The binder covered a patch on ubiquitin-conjugating enzyme E2 2 from Sordariomyceta, formed by the enzyme's N-terminal helix and the proline-containing loops beside it. The binder itself was a 64-residue miniprotein, with two helices joined by a loop.

Target sequence: MSTVTGVAALLSRQLREIQKSKDLSGVSCGLISDANMFEWEIMLMISDDCKYYGGGNFRARLTFPPDYPLMPPSLTFQSPGIPFHPNVYPDGRLCISILHPPEEDQYGYEKASERWSPVQTPETILVSVLSLFHDLSDESPANVEAGKLLREEREGKHKEFRKAVRKSVRESLGED

Starting binder sequence: MKTIKELKKERKAAEKEMTAFLEMYGKAAEGEVDISDEEADNRFNAYQSRLKALQEAIEKLKKQ

Co-folded model of the target and the binder:
């Protein structure tokens, strides 16, 4: 009871700091409901000079557990315009190591130092998310098709990854 | 030299201390105690840093 109030107070401060921050150009954060500090609405407005995702306006929800910051929040991109991205499941859930709970690496694919740590904040998470649009990896993708198309496009076989990404960008803008 | 089991016990104790701080912080938000924003930041950062250090130590031993 009192711990949840403390987490809510911490989140309120962290939200205020992000809203004042000049380090997160292109990011808008707010509450979905003023009565719920544990659910944030995020808008990522991707710079036009980003190779694949430029001009996209991706909406997401950042959901915090009651035992934050011991446990990570989850981030889920919202329709329409879920980004076509190797780290984003088709249903919008973001899959990156810093959002995975400690000690859940059953398969040894992720370095232990790269999993969730309580030093992460909503601001550091959003910086990491922004970097995903610039630094793409085709290893262990959450979206297998996106990973495959990215790898094949890098090998010069087609431009289908770019086409799928641009479709998701247009959808994020309410086009098509 | 500490074992993984001993480090996990220390991590659990540190998590309990952080939880106790968050309970007190909730009381401050309700006006029951007085904690400055700077004091809260310093204490929260200290708990987070300690938990990070313990987690890194555990993972280092797991790799050996």
């Amino acid at each position: 009871m009192s711990t949840v109030t403390g987490v809510a107070a911490l989140l309120s401060r962290q939200l205020r700091e992000i809203q004042k921050s000049k380090d997160l150009s292109g990011v808008s954060c707010g509450l979905i409901s003023d009565a719920n500090m544990f659910e944030w609405e995020i808008m990522l407005m991707i710079s036009d000079d980003c190779k694949y995702y430029g001009g996209g306006n991706f909406r997401a929800r950042l959901t915090f557990p009651p035992d934050y910051p011991l446990m990570p929040p989850s981030l889920t991109f919202q329709s329409p315009g879920i980004p076509f991205h190797p780290n984003v499941y088709p249903d919008g859930r973001l899959c990156i190591s810093i959002l995975h709970p400690p000690e859940e690496d059953q398969y040894g694919y992720e370095k232990a130092s790269e999993r969730w740590s309580p030093v992460q904040t909503p601001e550091t998470i959003l910086v990491s998310v922004l970097s995903l649009f610039h630094d793409l990896s085709d290893e262990s993708p959450a979206n297998v098709e996106a990973g495959k198309l990215l790898r094949e496009e890098r090998e010069g076989k087609h431009k289908e990854f770019r086409k799928a990404v641009r479709k998701s960008v247009r959808e994020s803008l309410g086009e098509d | 030299m500490k074992t993984i089991k001993e480090l996990k016990k220390e991590r659990k104790a540190a998590e309990k201390e952080m939880t106790a701080f968050l309970e007190m912080y909730g009381k401050a938000a309700e006006g029951e105690v007085d904690i400055s924003d700077e004091e809260a930041d310093n204490r929260f950062n200290a708990y987070q840093s300690r938990l990070k250090a313990l987690q890194e130590a555990i993972e280092k031993l797991k790799k050996q």

At the outset, the binder's first helix laid L22 and Y25 against target L10, with Y25 also meeting A9, while binder M18 and E15 rested on target P69 and L70. From the second helix, F44 joined the packing on L10, and Q48, L51 and K52 covered target P118 and V119. Salt bridges linked binder D41 to target R13, and binder K8 and R11 to target E103.

All structures and binding effects described here came from calculation rather than experiment. Each variant was built on the best design so far, called the current lead, and compared with it.

## Variant 1: position 23

Replacing E with D at position 23 left predicted binding essentially unchanged. The glutamate, on the first helix, had only brushed target S2 and T3, and the shorter aspartate made no lasting contact. There was apparently little to lose, and the starting design remained the current lead.

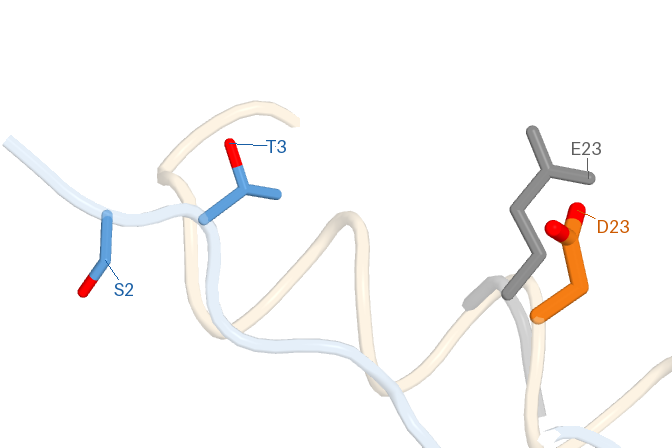
E to D at position 23 is shown near target S2 and T3, with the old side chain gray, the new one orange and target residues blue. Dashes in these pictures mark polar contacts in a single prediction; the text counts only contacts that most of the models share.

## Variant 2: position 30

The variant with E to N at position 30 scored level with the current lead and was not kept. Binder E30 had packed against target T5, whereas asparagine only grazed T5 and M1. Neither that packing nor the negative charge seemed essential in this design.

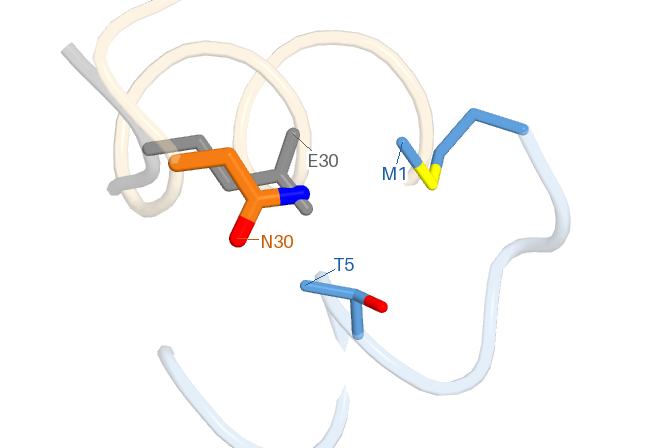
E to N at position 30 is shown with target M1 and T5.

## Variant 3: positions 37 and 59

Together, D to E at position 37 and E to V at position 59 improved predicted binding. Binder D37, early in the second helix, had scarcely reached target R13 and R16. Glutamate, longer by one methylene, formed a salt bridge with R16. Position 59 made no stable target contact in either form. The bridge offered a plausible explanation, although the replacements were not tested separately. Both entered the current lead.

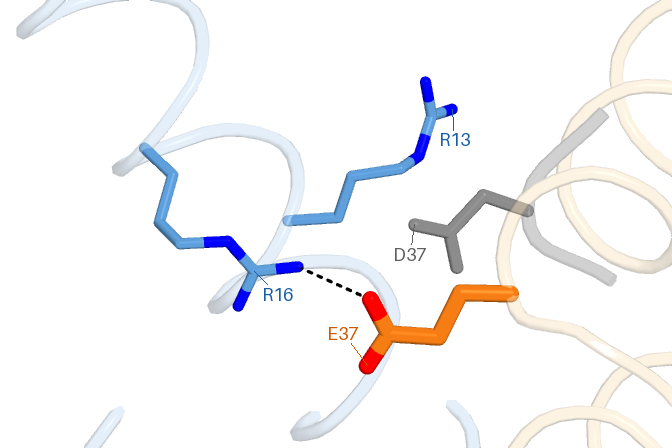
D to E at position 37 is shown with target R13 and R16.

## Variant 4: positions 25 and 26

The calculation strongly disfavored Y to F at position 25 combined with G to K at position 26. Binder Y25 had packed on target A9 and L10 and hydrogen-bonded to R13, while G26 lay lightly against T5, G6 and A9. The variant could not be placed reliably on the target, so its contacts were unknown. Phenylalanine lacked the hydrogen-bonding hydroxyl, and lysine may have been too bulky where the two helices approached closely. Either could have contributed, and both were discarded.

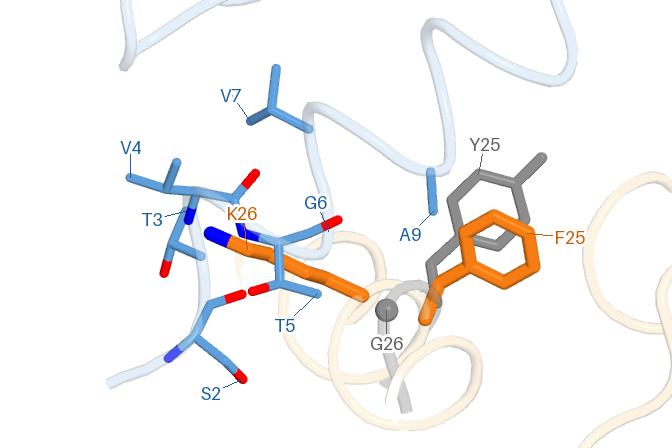
Y to F at position 25 and G to K at position 26 are overlaid on the earlier design's pose, beside target S2 through V7 and A9.

## Variant 5: positions 29 and 48

With A to E at position 29 and Q to E at position 48, the design scored below the current lead. Binder A29 had just touched target A9, and E29 found no regular partner. Binder Q48 had packed on target V119 and hydrogen-bonded to the P118 backbone, a donor role that a charged glutamate cannot fill. E48 instead paired with target R13, and the binder shifted.

Binder E15 gained packing on target P118, M18 on L10 and T19 on L70. However, E15 left L70, Y25 left L10, and E37 lost its bridge to R16. The rearrangement seemed to cost more than it returned, and the pair was dropped.

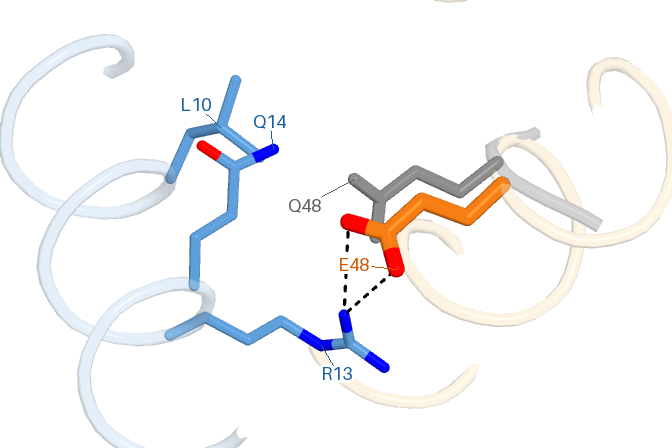
Q to E at position 48 is shown with target L10, R13 and Q14, with the old binder superposed on the new pose.

## Variant 6: positions 23 and 44

E to V at position 23, made with F to I at position 44, reduced predicted binding. Valine gained packing on target M1 and T3. On the second helix, however, F44 had packed on both L10 and P69 of the target, and isoleucine made only glancing contact with L10 and R13. Loss of the ring's reach across this hydrophobic patch was the likelier cause. Neither replacement was retained.

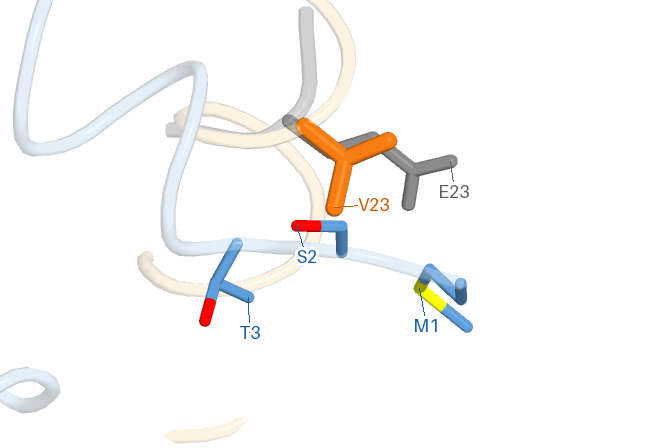
E to V at position 23 is shown with target M1, S2 and T3.

## Variant 7: position 18

The calculation was indifferent to M to L at position 18. Methionine had packed on target P69 and P118, while leucine packed on P69 and L70. Elsewhere, binder D41 lost its packing on target R13. A similarly sized aliphatic residue seemed to serve equally well against these loops, and the current lead kept methionine.

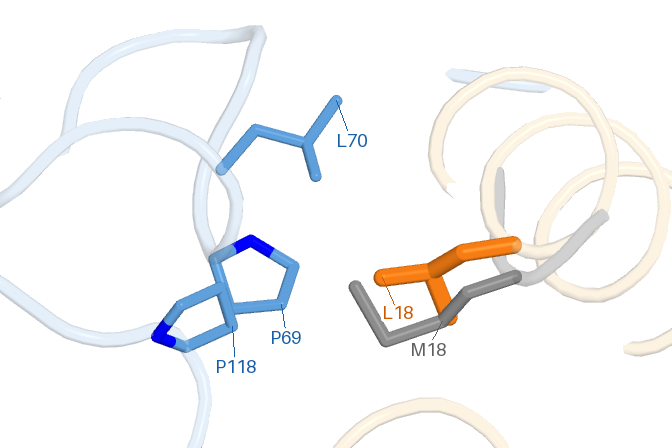
M to L at position 18 is shown with target P69, L70 and P118.

## Variant 8: position 25

Y to W at position 25 was superior by the score. Tryptophan preserved the packing on target A9 and L10 but gave up the hydrogen bond to R13. Binder E30 gained a hydrogen bond to target T5, and F44 lost contact with P69. The larger ring may have covered the target helix more fully, and the tyrosine's hydrogen bond was evidently dispensable in its presence. W25 was carried forward.

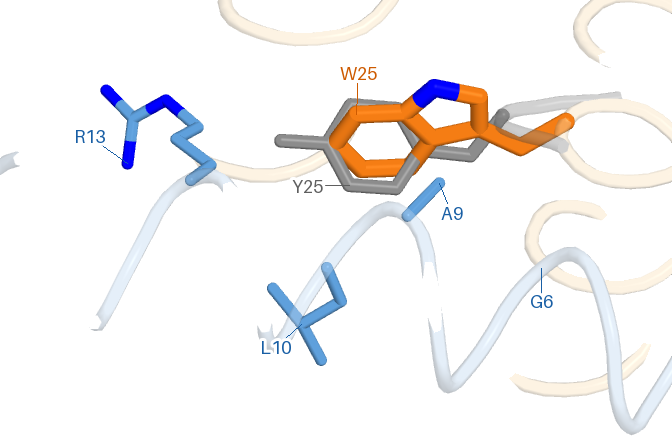
Y to W at position 25 is shown with target G6, A9, L10 and R13.

## Variant 9: positions 15 and 52

Two charge reversals, E to R at position 15 and K to E at position 52, scored far below the current lead and were rejected. Binder E15 had packed on target L70 and P118, but arginine kept only L70. E52 packed on target V119, which the lysine had hardly met. Binder F44 regained P69, and E30 lost its packing on T5. These modest changes did not explain so large a drop, though repulsion between binder R15 and nearby target R115 was one possibility.

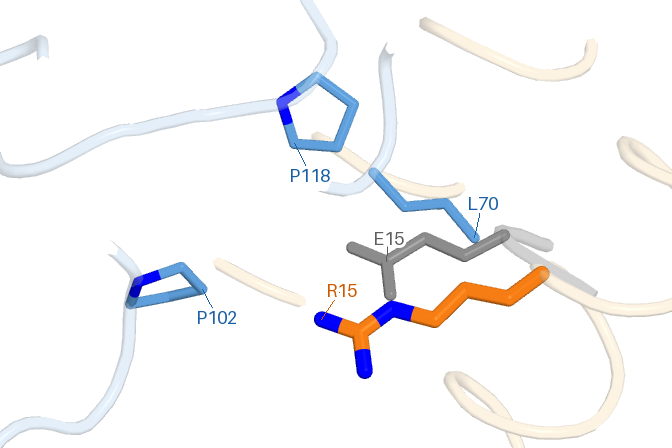
E to R at position 15 is shown with target L70, P102 and P118.

## Variant 10: positions 23 and 27

Predicted binding held steady after E to A at position 23 and K to R at position 27. Alanine skimmed target S2 and T3 as glutamate had, and arginine lost the lysine's packing on S2. Contacts with the target's extreme N terminus appeared to matter little, and the current lead stood.

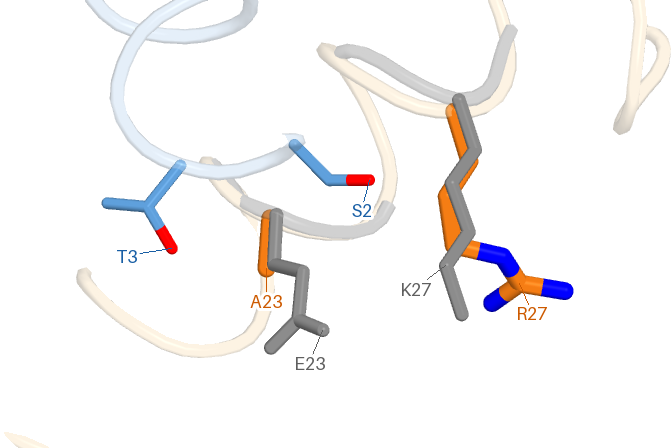
E to A at position 23 and K to R at position 27 are shown with target S2 and T3.

## Variant 11: positions 23 and 62

The calculation strongly favored E to G at position 23 together with K to E at position 62. Glycine remained in faint contact with target S2 and T3. Near the end of the second helix, where K62 had lacked a stable partner, E62 packed on target K111 and A112 and hydrogen-bonded to the A112 backbone. Binder Q55 also gained a hydrogen bond to that backbone, and E30 gained one to target S2.

An acidic side chain plausibly suited the approach to target K111 better than another lysine, helping the helix settle on this loop. A contribution from glycine could not be excluded, and both replacements joined the current lead.

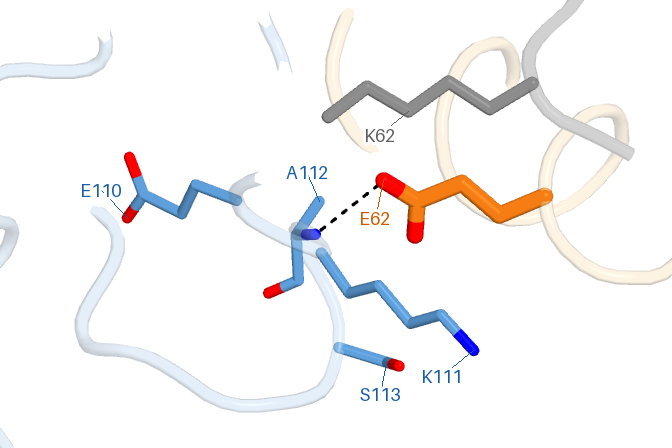
K to E at position 62 is shown with target E110, K111, A112 and S113.

## Variant 12: position 41

Replacing D with M at position 41 improved predicted binding. Aspartate had packed on target R13 and formed a salt bridge with it. Methionine gave up the bridge but packed on both R13 and L10. Binder F44 gained packing on target P69 and K52 on V119, while E30 lost its hydrogen bond to S2. Extending the nonpolar cover around L10 was apparently worth more than the charge pair, and this variant became the current lead.

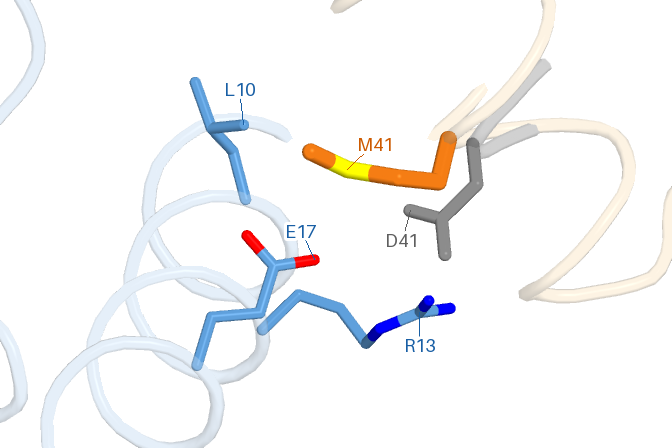
D to M at position 41 is shown with target L10, R13 and E17.

## Variant 13: position 35

I to M at position 35 scored about the same as the current lead and was not adopted. This residue lay in the binder's connecting loop, and neither side chain engaged the target.

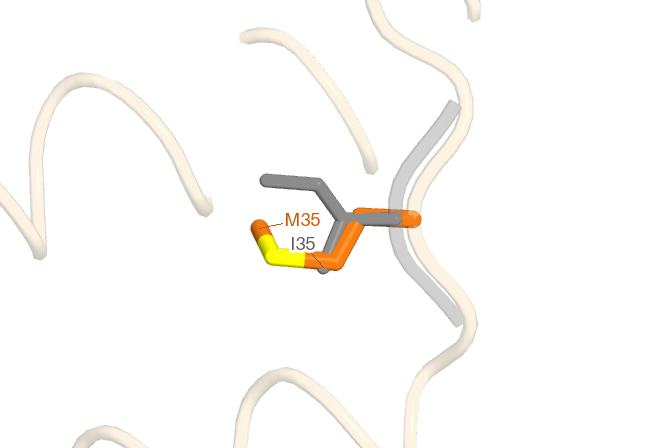
I to M at position 35 is shown, with no target residue near enough to be drawn.

## Variant 14: positions 15 and 55

The pairing of E to Y at position 15 with Q to L at position 55 was expected to hurt binding. Tyrosine packed on target L70 and P118, as glutamate had. Binder Q55 had hydrogen-bonded to the target A112 backbone and packed on S117, whereas leucine, with no polar side-chain group, only packed on S113. Binder M18 and L51 gained packing on P118. The lost hydrogen bond was a reasonable suspect, but tyrosine may also have been costly, and neither replacement was kept.

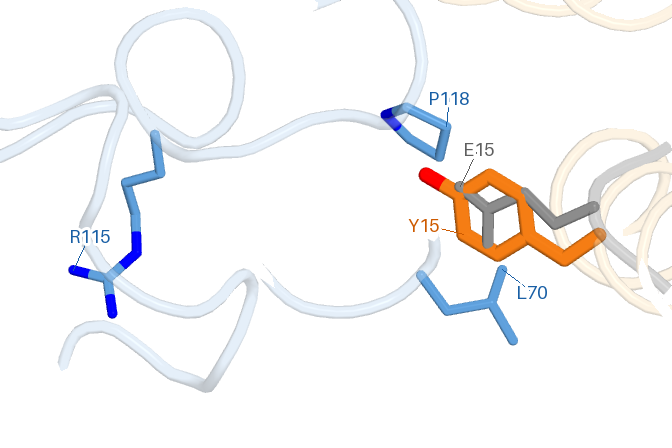
E to Y at position 15 is shown with target L70, R115 and P118.

## Variant 15: positions 15 and 21

When E to Y at position 15 was combined with F to H at position 21, predicted binding was greatly reduced. Tyrosine again met target L70 and P118, and position 21 stayed clear of the target in both forms. Binder M18 moved from target P69 to P118, M41 lost L10 and F44 lost P69, while L22 gained packing on G6 and K27 on S2. The more polar histidine may have disturbed the binder's own packing, although its effect could not be separated from that of tyrosine. The pair was set aside.

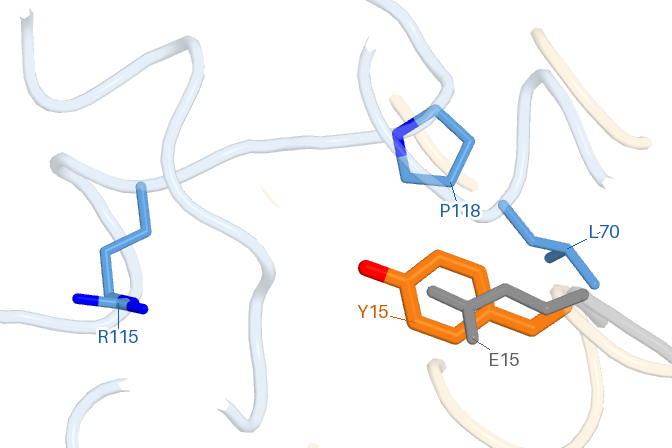
E to Y at position 15 is shown beside target L70, R115 and P118.

## Variant 16: positions 35 and 42

I to M at position 35 with N to A at position 42 was neither favored nor disfavored by the calculation. Neither the loop position nor position 42, on the second helix, held a target contact before or after. The current lead was retained.

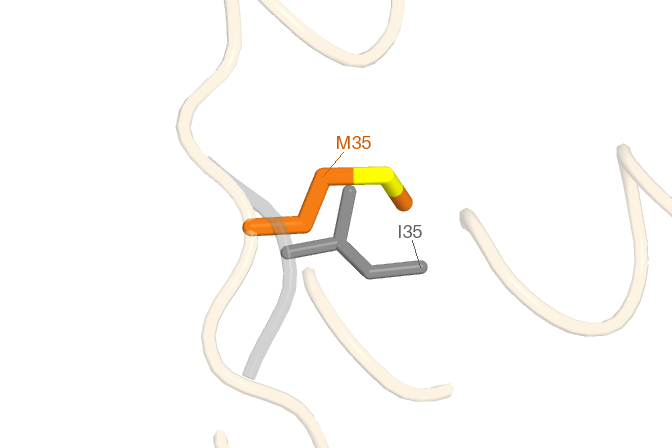
I to M at position 35 is shown without target residues, as none lay close enough.

## Variant 17: positions 18 and 51

M to F at position 18 together with L to V at position 51 was far inferior by the score. Methionine had packed on target P69, whereas phenylalanine rested on P118. Binder L51 had lightly touched target P118 and V119, and valine packed on V119. Binder M41 again lost L10, and F44 lost P69. Since leucine had been tolerated at position 18, the rigid ring may have fitted poorly, though the shorter valine could also have loosened the binder's core. Neither was carried forward.

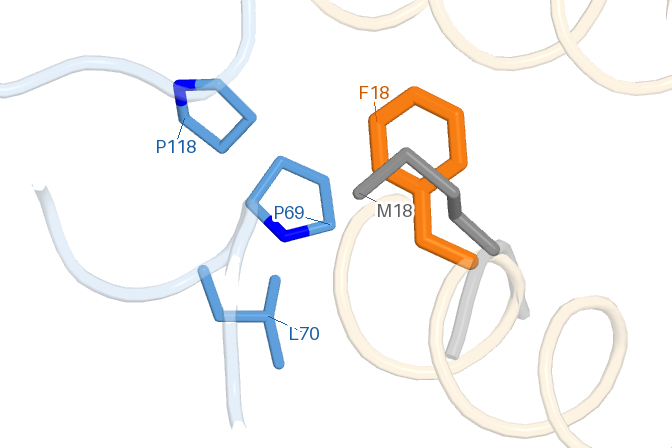
M to F at position 18 is shown with target P69, L70 and P118.

## The resulting design

The best design overall was variant 12, which carried G23, W25, E37, M41, V59 and E62. It scored far above the starting design, and its interface was predicted with confidence.

Final binder sequence: MKTIKELKKERKAAEKEMTAFLGMWGKAAEGEVDISEEEAMNRFNAYQSRLKALQEAIVKLEKQ

In this model, binder I58 and V59 also packed on target A112, and V59 on S113. Binder E38 formed a salt bridge with target R13, but the earlier bridges to R16 and E103 were no longer evident. Binder R11 lay near target R115, a potentially repulsive pairing.

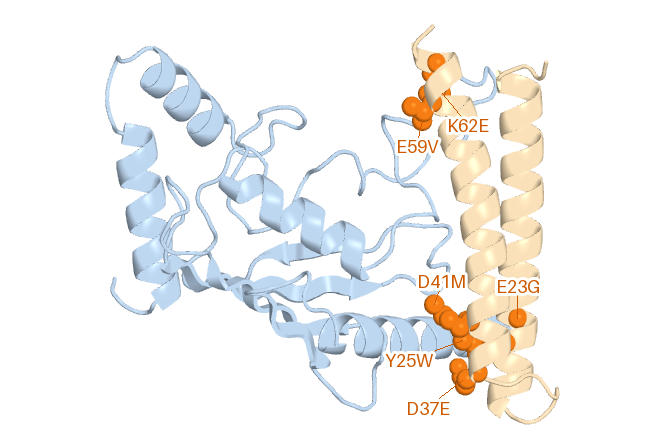
The whole final complex is shown with the target pale blue, the binder pale orange and side chains that differ from the start as orange spheres.

## What the predictions favored

The predictions favored a continuous hydrophobic cover over target A9, L10 and P69. This came from tryptophan at binder position 25, leucine at 22, methionine at 41, phenylalanine at 44, and methionine or leucine at 18. Along the second helix, they favored designs with side chains able to hydrogen-bond to the target's loop backbones: glutamine at 48 for P118, and glutamine at 55 and glutamate at 62 for A112. Glutamate at 15, against target L70 and P118, was never bettered. Positions 23, 27, 30, 35 and 42 tolerated at least some change.

The changes to avoid were inferred from paired replacements and were therefore less certain. They included bulk at 26, a smaller residue at 44 or 51, an aromatic ring at 18, histidine at 21, charge reversal at 15 or 52, and loss of the amide at 48 or 55. A salt bridge to target R13 did not in itself make a design score higher, and the calculation generally preferred designs that kept L10 and P69 covered while reaching the loop around A112.